Mutations in a helical minibinder against a HipA N-terminal subdomain 1 domain-containing protein

The binder covered a mixed surface on its target, a HipA N-terminal subdomain 1 domain-containing protein. On one side, a target helix offered nonpolar side chains interspersed with glutamines and serines. On the other, loops and strands presented glycine, proline, aromatic rings and a lysine.

Target sequence: MLRLKCIGGPLYGQEYSHPYNEFTFLDQHTGKKFVYRKHTLDFKPPQDFFVAESIPRNFAYQLALQVLHSQYLSKN

Starting binder, 73 residues: SRARRRRVLRRFLRDLRIAIRHYRFMVRRVRERAAAGELSPEEERDELEDASIEARAQFRFVRRSFRRSLRAA

Backbone model:
């Protein structure tokens, strides 16, 4: 069971548990579907995220950094 | 502490700029594909709605993060 933070899409910043490297999320409010895939991003150490298919590779790192920094600060 | 609150505000503004820049990029990419004839008018509307959903989720996250940090400051 993978338990990873989500980047992009309607689950932005949320932790999601899923057994596989890919899932499709149905946003019940709008009926729209968003595909997430596991990506390893080059933090130190490397970290895995569920990244929405729509997210350009060059944005994925910056968006993930936003999520990580926010969670670190909020735990003070 | 005044210094801590200033740091929290600067971080919020940076996070907000990132979210706005990301939203603008998604919209621009959809508009460019539509202008190139790669999307029907219906497909363009659908993809703009997707971008809006993603942007709202990111703004919600940024706003909640700011409020939590400000309370702790």
């Amino acid at each position: 069971m993978l338990r990873l933070k989500c980047i992009g899409g309607p689950l932005y910043g949320q932790e999601y548990s899923h057994p596989y490297n890919e899932f499709t999320f149905l946003d019940q409010h709008t009926g729209k579907k968003f595909v997430y895939r596991k990506h390893t991003l080059d933090f130190k150490p490397p970290q895995d995220f569920f990244v929405a298919e729509s997210i350009p590779r060059n944005f994925a790192y910056q968006l993930a950094l936003q999520v990580l920094h926010s969670q670190y600060l909020s735990k003070n | 502490s005044r210094a801590r609150r200033r740091r929290v505000l600067r971080r919020f503004l940076r996070d907000l700029r990132i979210a706005i820049r990301h939203y603008r990029f998604m919209v621009r990419r959809v508009r460019e594909r539509a202008a190139a004839g790669e999307l029907s008018p219906e497909e363009e509307r659908d993809e703009l709605e997707d971008a809006s959903i993603e942007a709202r989720a990111q703004f919600r996250f940024v706003r909640r993060s700011f409020r939590r940090s400000l309370r702790a400051a």

All structures and binding effects described here were predicted by computation, and none was measured in an experiment.

Binder helix 1 initially ran along the target from I55 and P56 to L73. Binder helix 2 stretched from target K32 and F34, across target G9, P10 and Y12, to target Q66, S70 and S74. Every mutation was in the binder, and each mutant was built from and compared with the reference, meaning the best design up to that point.

1. E54→M left predicted affinity about the same. On helix 2, the glutamate had hydrogen-bonded to target S54 and the backbone of target G9. Methionine gave up those bonds but lay against target G9, F34 and S54, so nonpolar contact may have compensated. The starting design remained the reference.

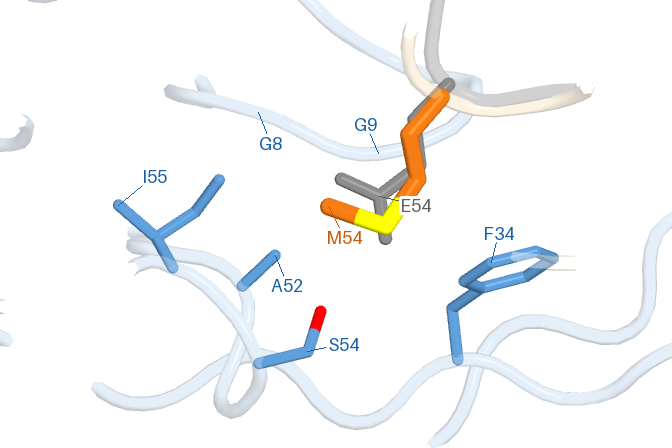
E54→M near target G9, F34 and S54, with the old side chain in gray, the new one in orange and target residues in blue. Dashes in these pictures mark polar contacts in a single prediction; the discussion ignores those that don't recur across predictions.

2. R11→Y/R21→Y/Q58→P/F61→Y decreased predicted affinity sharply. In the reference, binder R11 and Q58 hydrogen-bonded to target H69 and Q66, respectively, and binder F61 sat between a target strand and helix. The mutant could not be placed reliably on the target. Proline, which lacks the amide hydrogen a helix needs, may have disrupted helix 2, but no mutation was isolated.

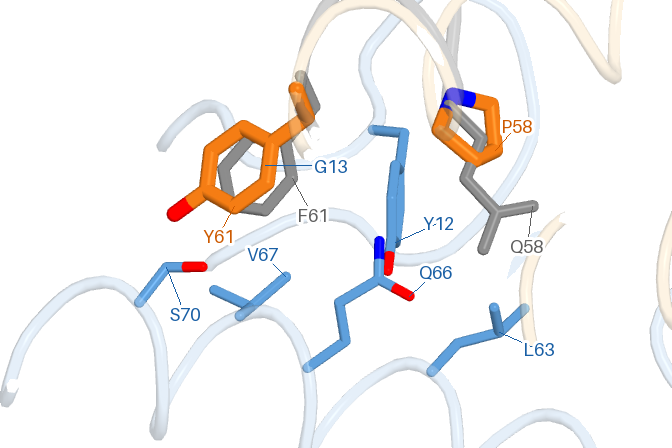
F61→Y and Q58→P with target Y12, G13, L63, Q66, V67 and S70.

3. V62→I increased predicted affinity. Valine on helix 2 had only grazed target Q66, whereas isoleucine, larger by one carbon, rested against it and probably filled a small gap. Binder M26 also gained contact with target S54 and P56. This mutant became the reference.

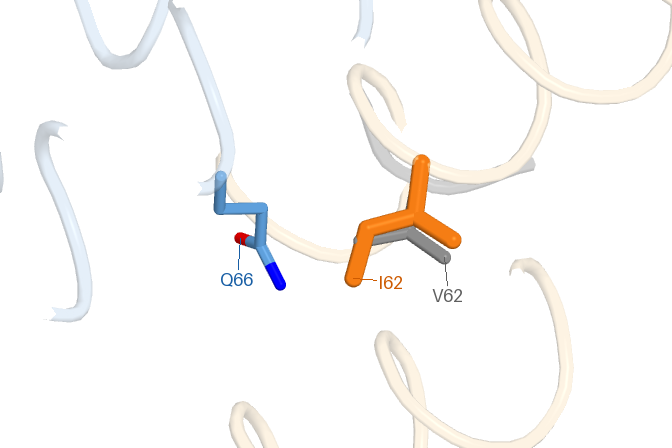
V62→I beside target Q66.

4. F61→S caused a large decrease in predicted affinity. The ring had bridged target Y12 and G13 and the target helix at Q66, V67 and S70. With serine, no dependable binding arrangement emerged, suggesting that the ring was an anchor that a small polar group could not replace.

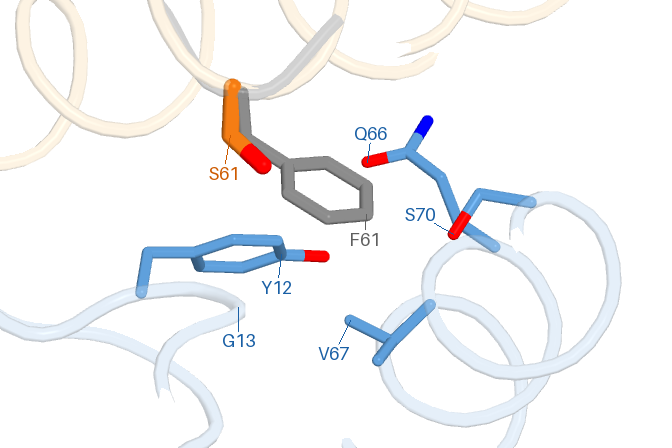
F61→S, laid onto the earlier design's pose, with target Y12, G13, Q66, V67 and S70.

5. With R21→A/D50→S/Q58→E, predicted affinity decreased. Binder A21 settled against target F59, but binder S50 lost the aspartate's salt bridge to target K32. Binder E58 touched target Y12 and L63 without the glutamine's hydrogen bond to target Q66, and binder D15 also lost a bond to that residue. These polar losses may have outweighed the new packing.

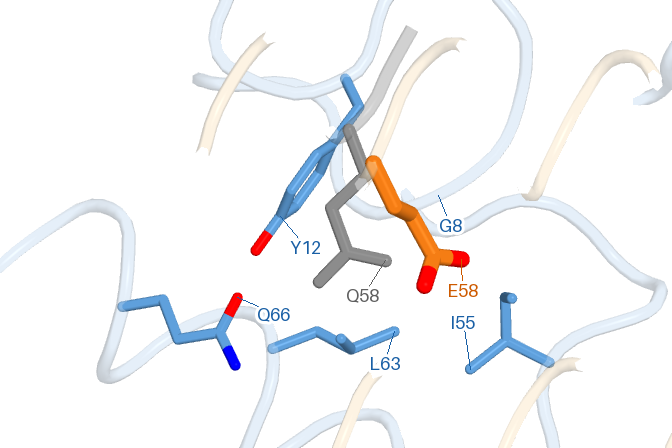
Q58→E with target Y12, L63 and Q66.

6. I53→Y greatly decreased predicted affinity. Isoleucine on helix 2 had nestled against target T30, K32 and F34. Tyrosine reached target P10 and hydrogen-bonded to target D27 but left target K32, while helix 1 lost interactions with target S54, L63 and Q66. The larger ring may have shifted the binder at a cost that its new contacts could not repay.

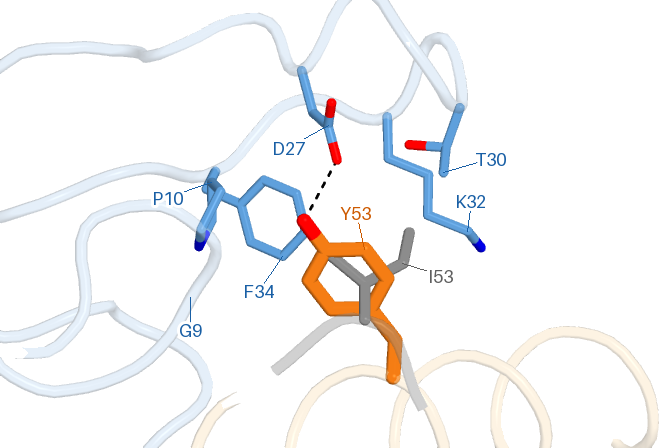
I53→Y among target P10, D27, T30, K32 and F34.

7. Q58→E alone decreased predicted affinity steeply. Glutamate again exchanged the hydrogen bond to target Q66 for contact with target L63, and this time binder D15 also lost its backbone-mediated bond to target Q66. Replacing an amide that can donate hydrogen bonds with a carboxylate appeared to unsettle the network around that glutamine, at least in this background.

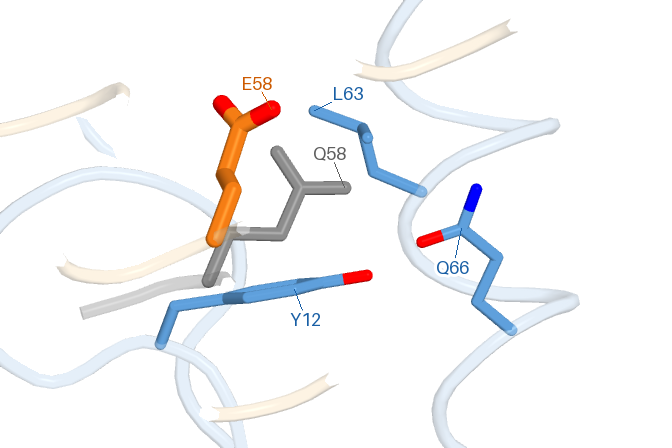
Q58→E beside target Y12, L63 and Q66.

8. R11→Q/D46→S/E54→M/S69→A brought an increase in predicted affinity. Binder S46 kept a backbone hydrogen bond with target K32 and added a further bond to it, while binder M54 traded a bond to the target G9 backbone for packing against target G9, F34 and I55. Binder Q11 still met target L73, and binder A69 still only skimmed it. Elsewhere, binder R4 reached target N76 and binder R68 reached target S74. No single mutation could be credited, and E54→M alone had earlier made little difference. All four were carried forward.

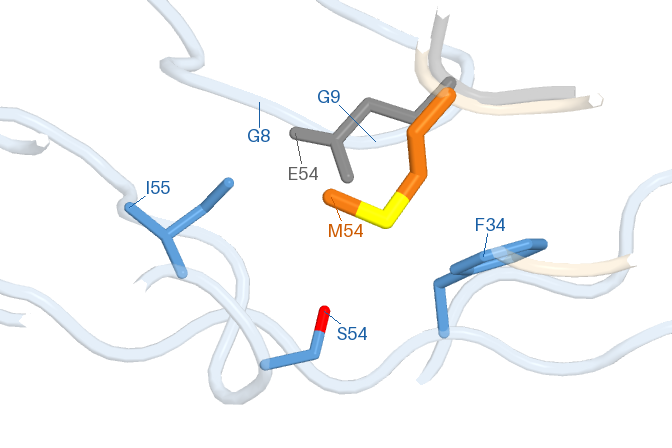
E54→M with target G8, G9, F34, S54 and I55.

9. S65→P decreased predicted affinity by a wide margin. The serine's hydrogen bond to target S70 disappeared, and nearby binder F61 lost contact with target Q66. Besides removing the hydroxyl, proline probably distorted helix 2 one turn from that anchoring ring.

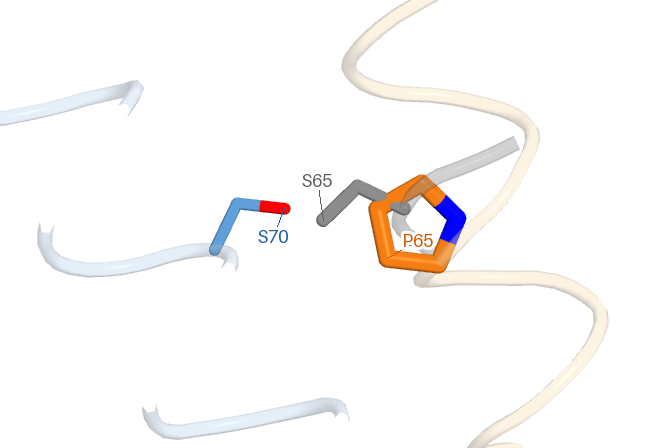
S65→P next to target S70.

10. After L13→R, predicted affinity was essentially unchanged. Neither side chain at this helix 1 position made lasting contact with the target, which may explain why a new charge mattered so little. The mutation was not kept.

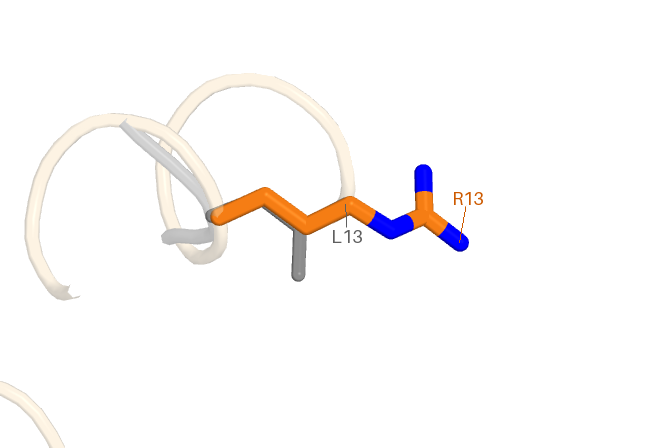
L13→R, with no target residue close enough to be drawn.

11. S46→T/A57→V/R60→K/I62→W produced a large decrease in predicted affinity. Binder T46 lost the hydrogen bonds to target K32, and binder W62, despite its size, scarcely met target Q66. Binder V57 stayed against target P10, while binder K60 lost the arginine's faint contact there. The weakened interactions at binder positions 46 and 62 were plausible causes, though neither was tested separately.

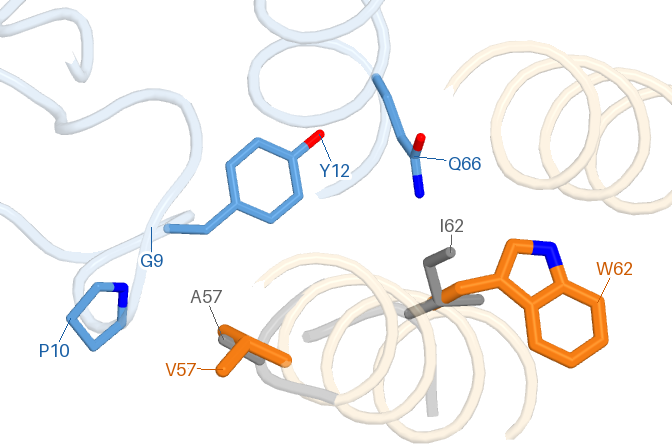
A57→V and I62→W with target G9, P10, Y12 and Q66.

12. H22→E/S46→W/E49→D/A57→M strongly decreased predicted affinity. Binder W46 lost the serine's hold on target K32, although binder D49 formed a salt bridge to that lysine. Binder M57 extended the contact with target P10 to target G9. On helix 1, E22 replaced the histidine ring with a charge against nonpolar target P56, F59 and L63, a likely mismatch whose share of the loss was unknown.

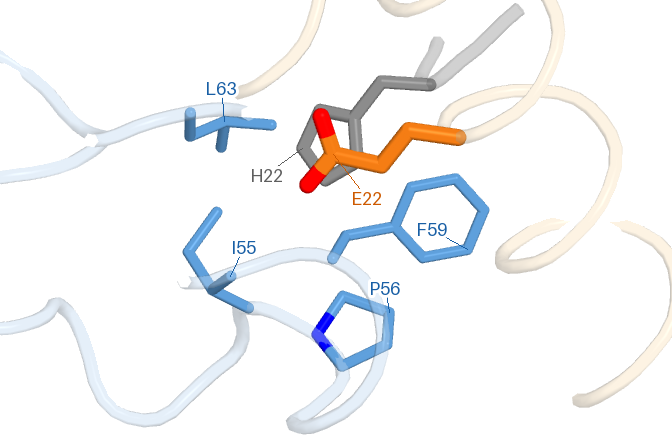
H22→E near target I55, P56, F59 and L63.

13. For I18→V/R21→A/A57→G, predicted affinity decreased. All three side chains became smaller. Binder V18 loosened the contact with target Q62, binder G57 lost the alanine's packing against target P10, and binder position 21 stayed marginal near target F59. Thinner packing and glycine's poor helix propensity may both have contributed.

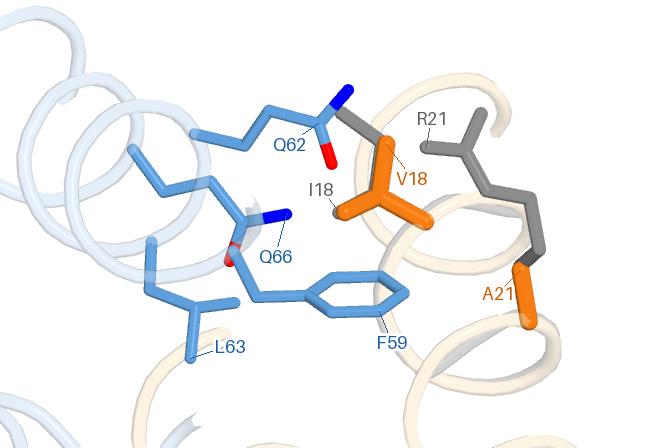
I18→V and R21→A with target F59, Q62, L63 and Q66.

14. R4→E/E49→Q/I53→S/F61→V decreased predicted affinity severely. In the reference, binder R4 held target N76, binder E49 and I53 lay against target K32, and binder F61 spanned the gap from target Y12 to the target helix. The mutant had no trustworthy placement from which to read contacts. Loss of the ring echoed mutant 4, though the other mutations could have added to the effect.

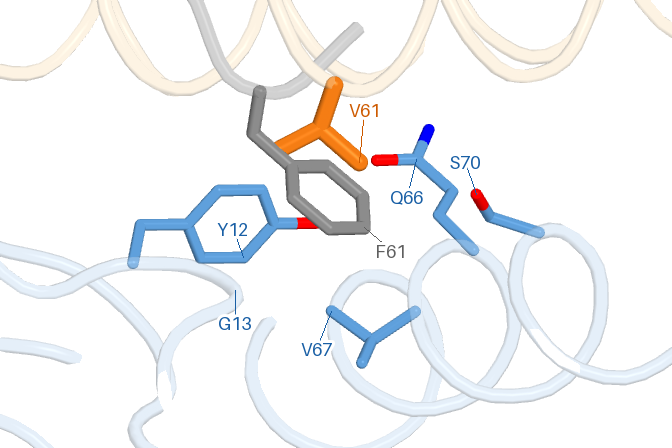
F61→V with target Y12, G13, Q66, V67 and S70.

15. D50→E made no appreciable difference to predicted affinity. The longer acid still lay against target K32 and F34 but lost the salt bridge, and binder S46 lost its backbone hydrogen bond with target K32. This particular ion pair therefore seemed dispensable. The reference kept aspartate.

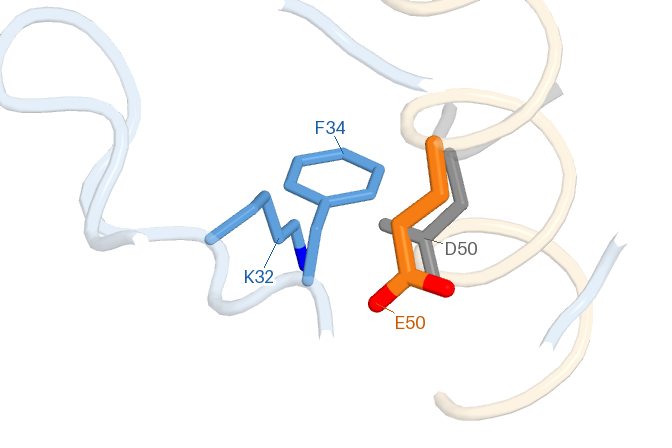
D50→E beside target K32 and F34.

16. With I18→L/H22→F/Q58→R, predicted affinity stayed roughly level. Binder L18 lost touch with target Q62, while binder F22 added target I55 to the histidine's contacts with target F59 and L63. Binder R58, a hydrogen-bond donor like glutamine, kept the bond to target Q66 and also reached target L63. Gains and losses may have cancelled, and the reference was retained.

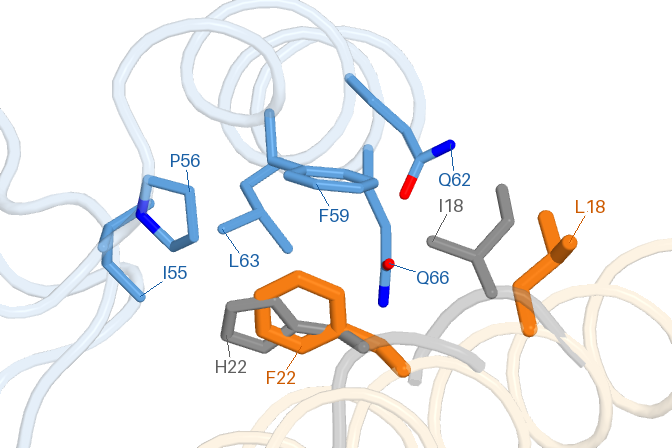
H22→F and I18→L with target I55, F59, Q62 and L63.

17. D15→S/S46→Y/I53→T led to a steep decrease in predicted affinity. Binder S15 lost the aspartate's hydrogen bonds to target Q66, and binder T53 kept target F34 but let go of target T30 and K32. Binder Y46 lay against target K32, retaining only the backbone hydrogen bond. The interface was probably weakened on both helices at once.

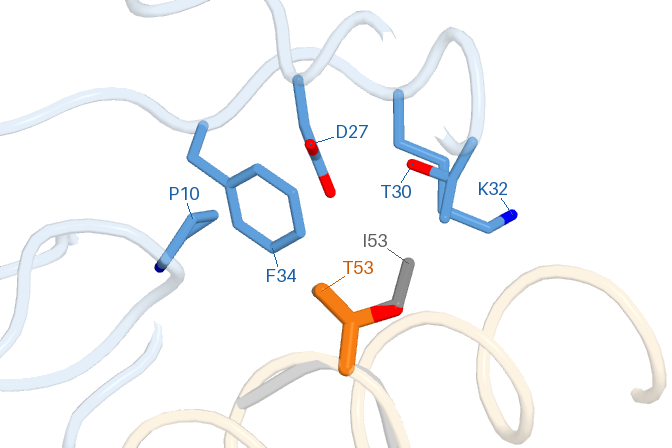
I53→T among target P10, D27, T30, K32 and F34.

18. F25→A increased predicted affinity. Phenylalanine on helix 1 had covered target P56 and F59, and alanine retained only the latter. However, binder R21 now met target F59, binder H22 met target I55, and binder R4 hydrogen-bonded to the backbone of target L73. Helix 1 may have settled more favorably, since the local contacts alone did not explain the gain. This mutant became the reference.

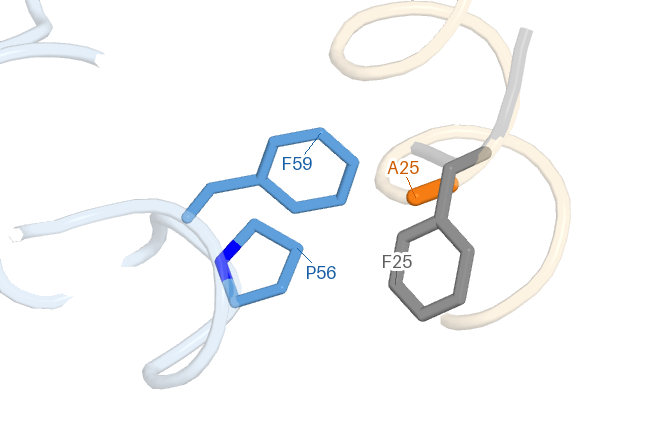
F25→A beside target P56 and F59.

19. I18→V/A25→W/Q58→E gave an increase in predicted affinity. Binder W25 covered target P56 as well as target F59, so small size was evidently not required there. Binder V18 kept contact with target Q62, and binder E58 again met target Y12 and L63 without bonding to target Q66. Unlike in mutant 7, binder D15 kept its backbone hydrogen bond with target Q66, which may have made the glutamate tolerable. The individual contributions were unresolved, and all three mutations were kept.

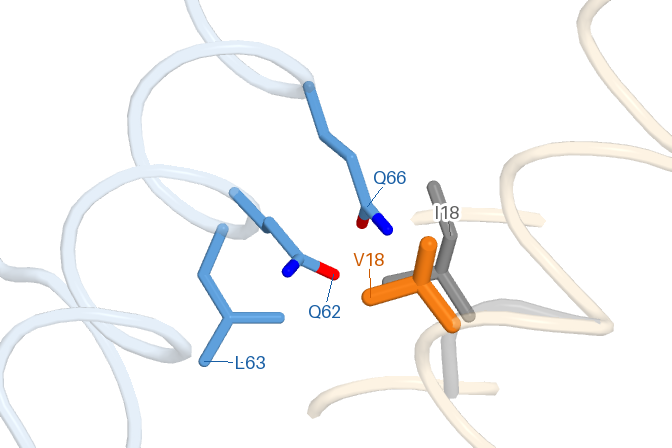
I18→V with target Q62, L63 and Q66.

Mutant 19 was the best design overall, with a confidently modelled interface and a large increase in predicted affinity over the start. It carried R11→Q/I18→V/F25→W/D46→S/E54→M/Q58→E/V62→I/S69→A.

Final binder: SRARRRRVLRQFLRDLRVAIRHYRWMVRRVRERAAAGELSPEEERSELEDASIMARAEFRFIRRSFRRALRAA

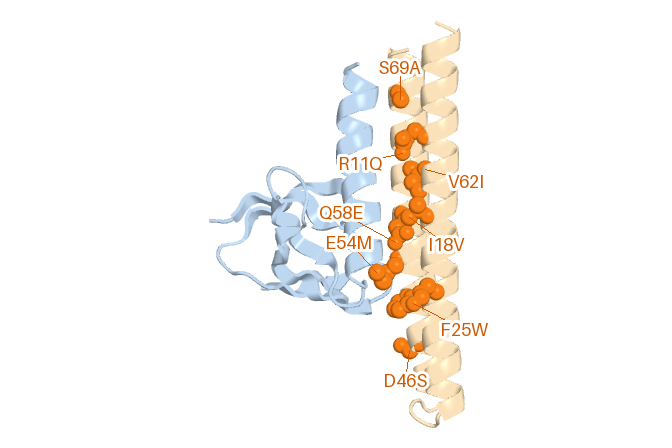
The whole final complex, with the target in pale blue, the binder in pale orange and side chains that differ from the start as orange spheres.

Against this target, the predictions favored a binder whose helix 2 supplied well-fitted hydrophobic side chains: phenylalanine at 61 between target Y12 and the target helix, isoleucine at 53 over target T30, K32 and F34, and isoleucine at 62 against target Q66. Single mutations supported each of these choices. The favored designs also kept polar partners around them, with binder D15 at target Q66, binder S65 at target S70, and binder S46 and acids at 49 and 50 around target K32. Binder position 54 accepted methionine or glutamate.

On helix 1, the predictions favored a branched aliphatic residue at 18 against target Q62 and a ring, histidine or phenylalanine, at 22 against target F59. At binder position 25, alanine outperformed phenylalanine, and tryptophan did well in combination. Binder position 58 depended on context, since glutamate was costly alone yet present in the best design.

The predictions weighed against proline within helix 2, a small residue at binder position 61 and tyrosine at 53. With less certainty, because these came in groups, they also disfavored small polar residues at binder position 53, serine at 15, glutamate at 22, tryptophan at 62, and replacements for binder S46 or A57.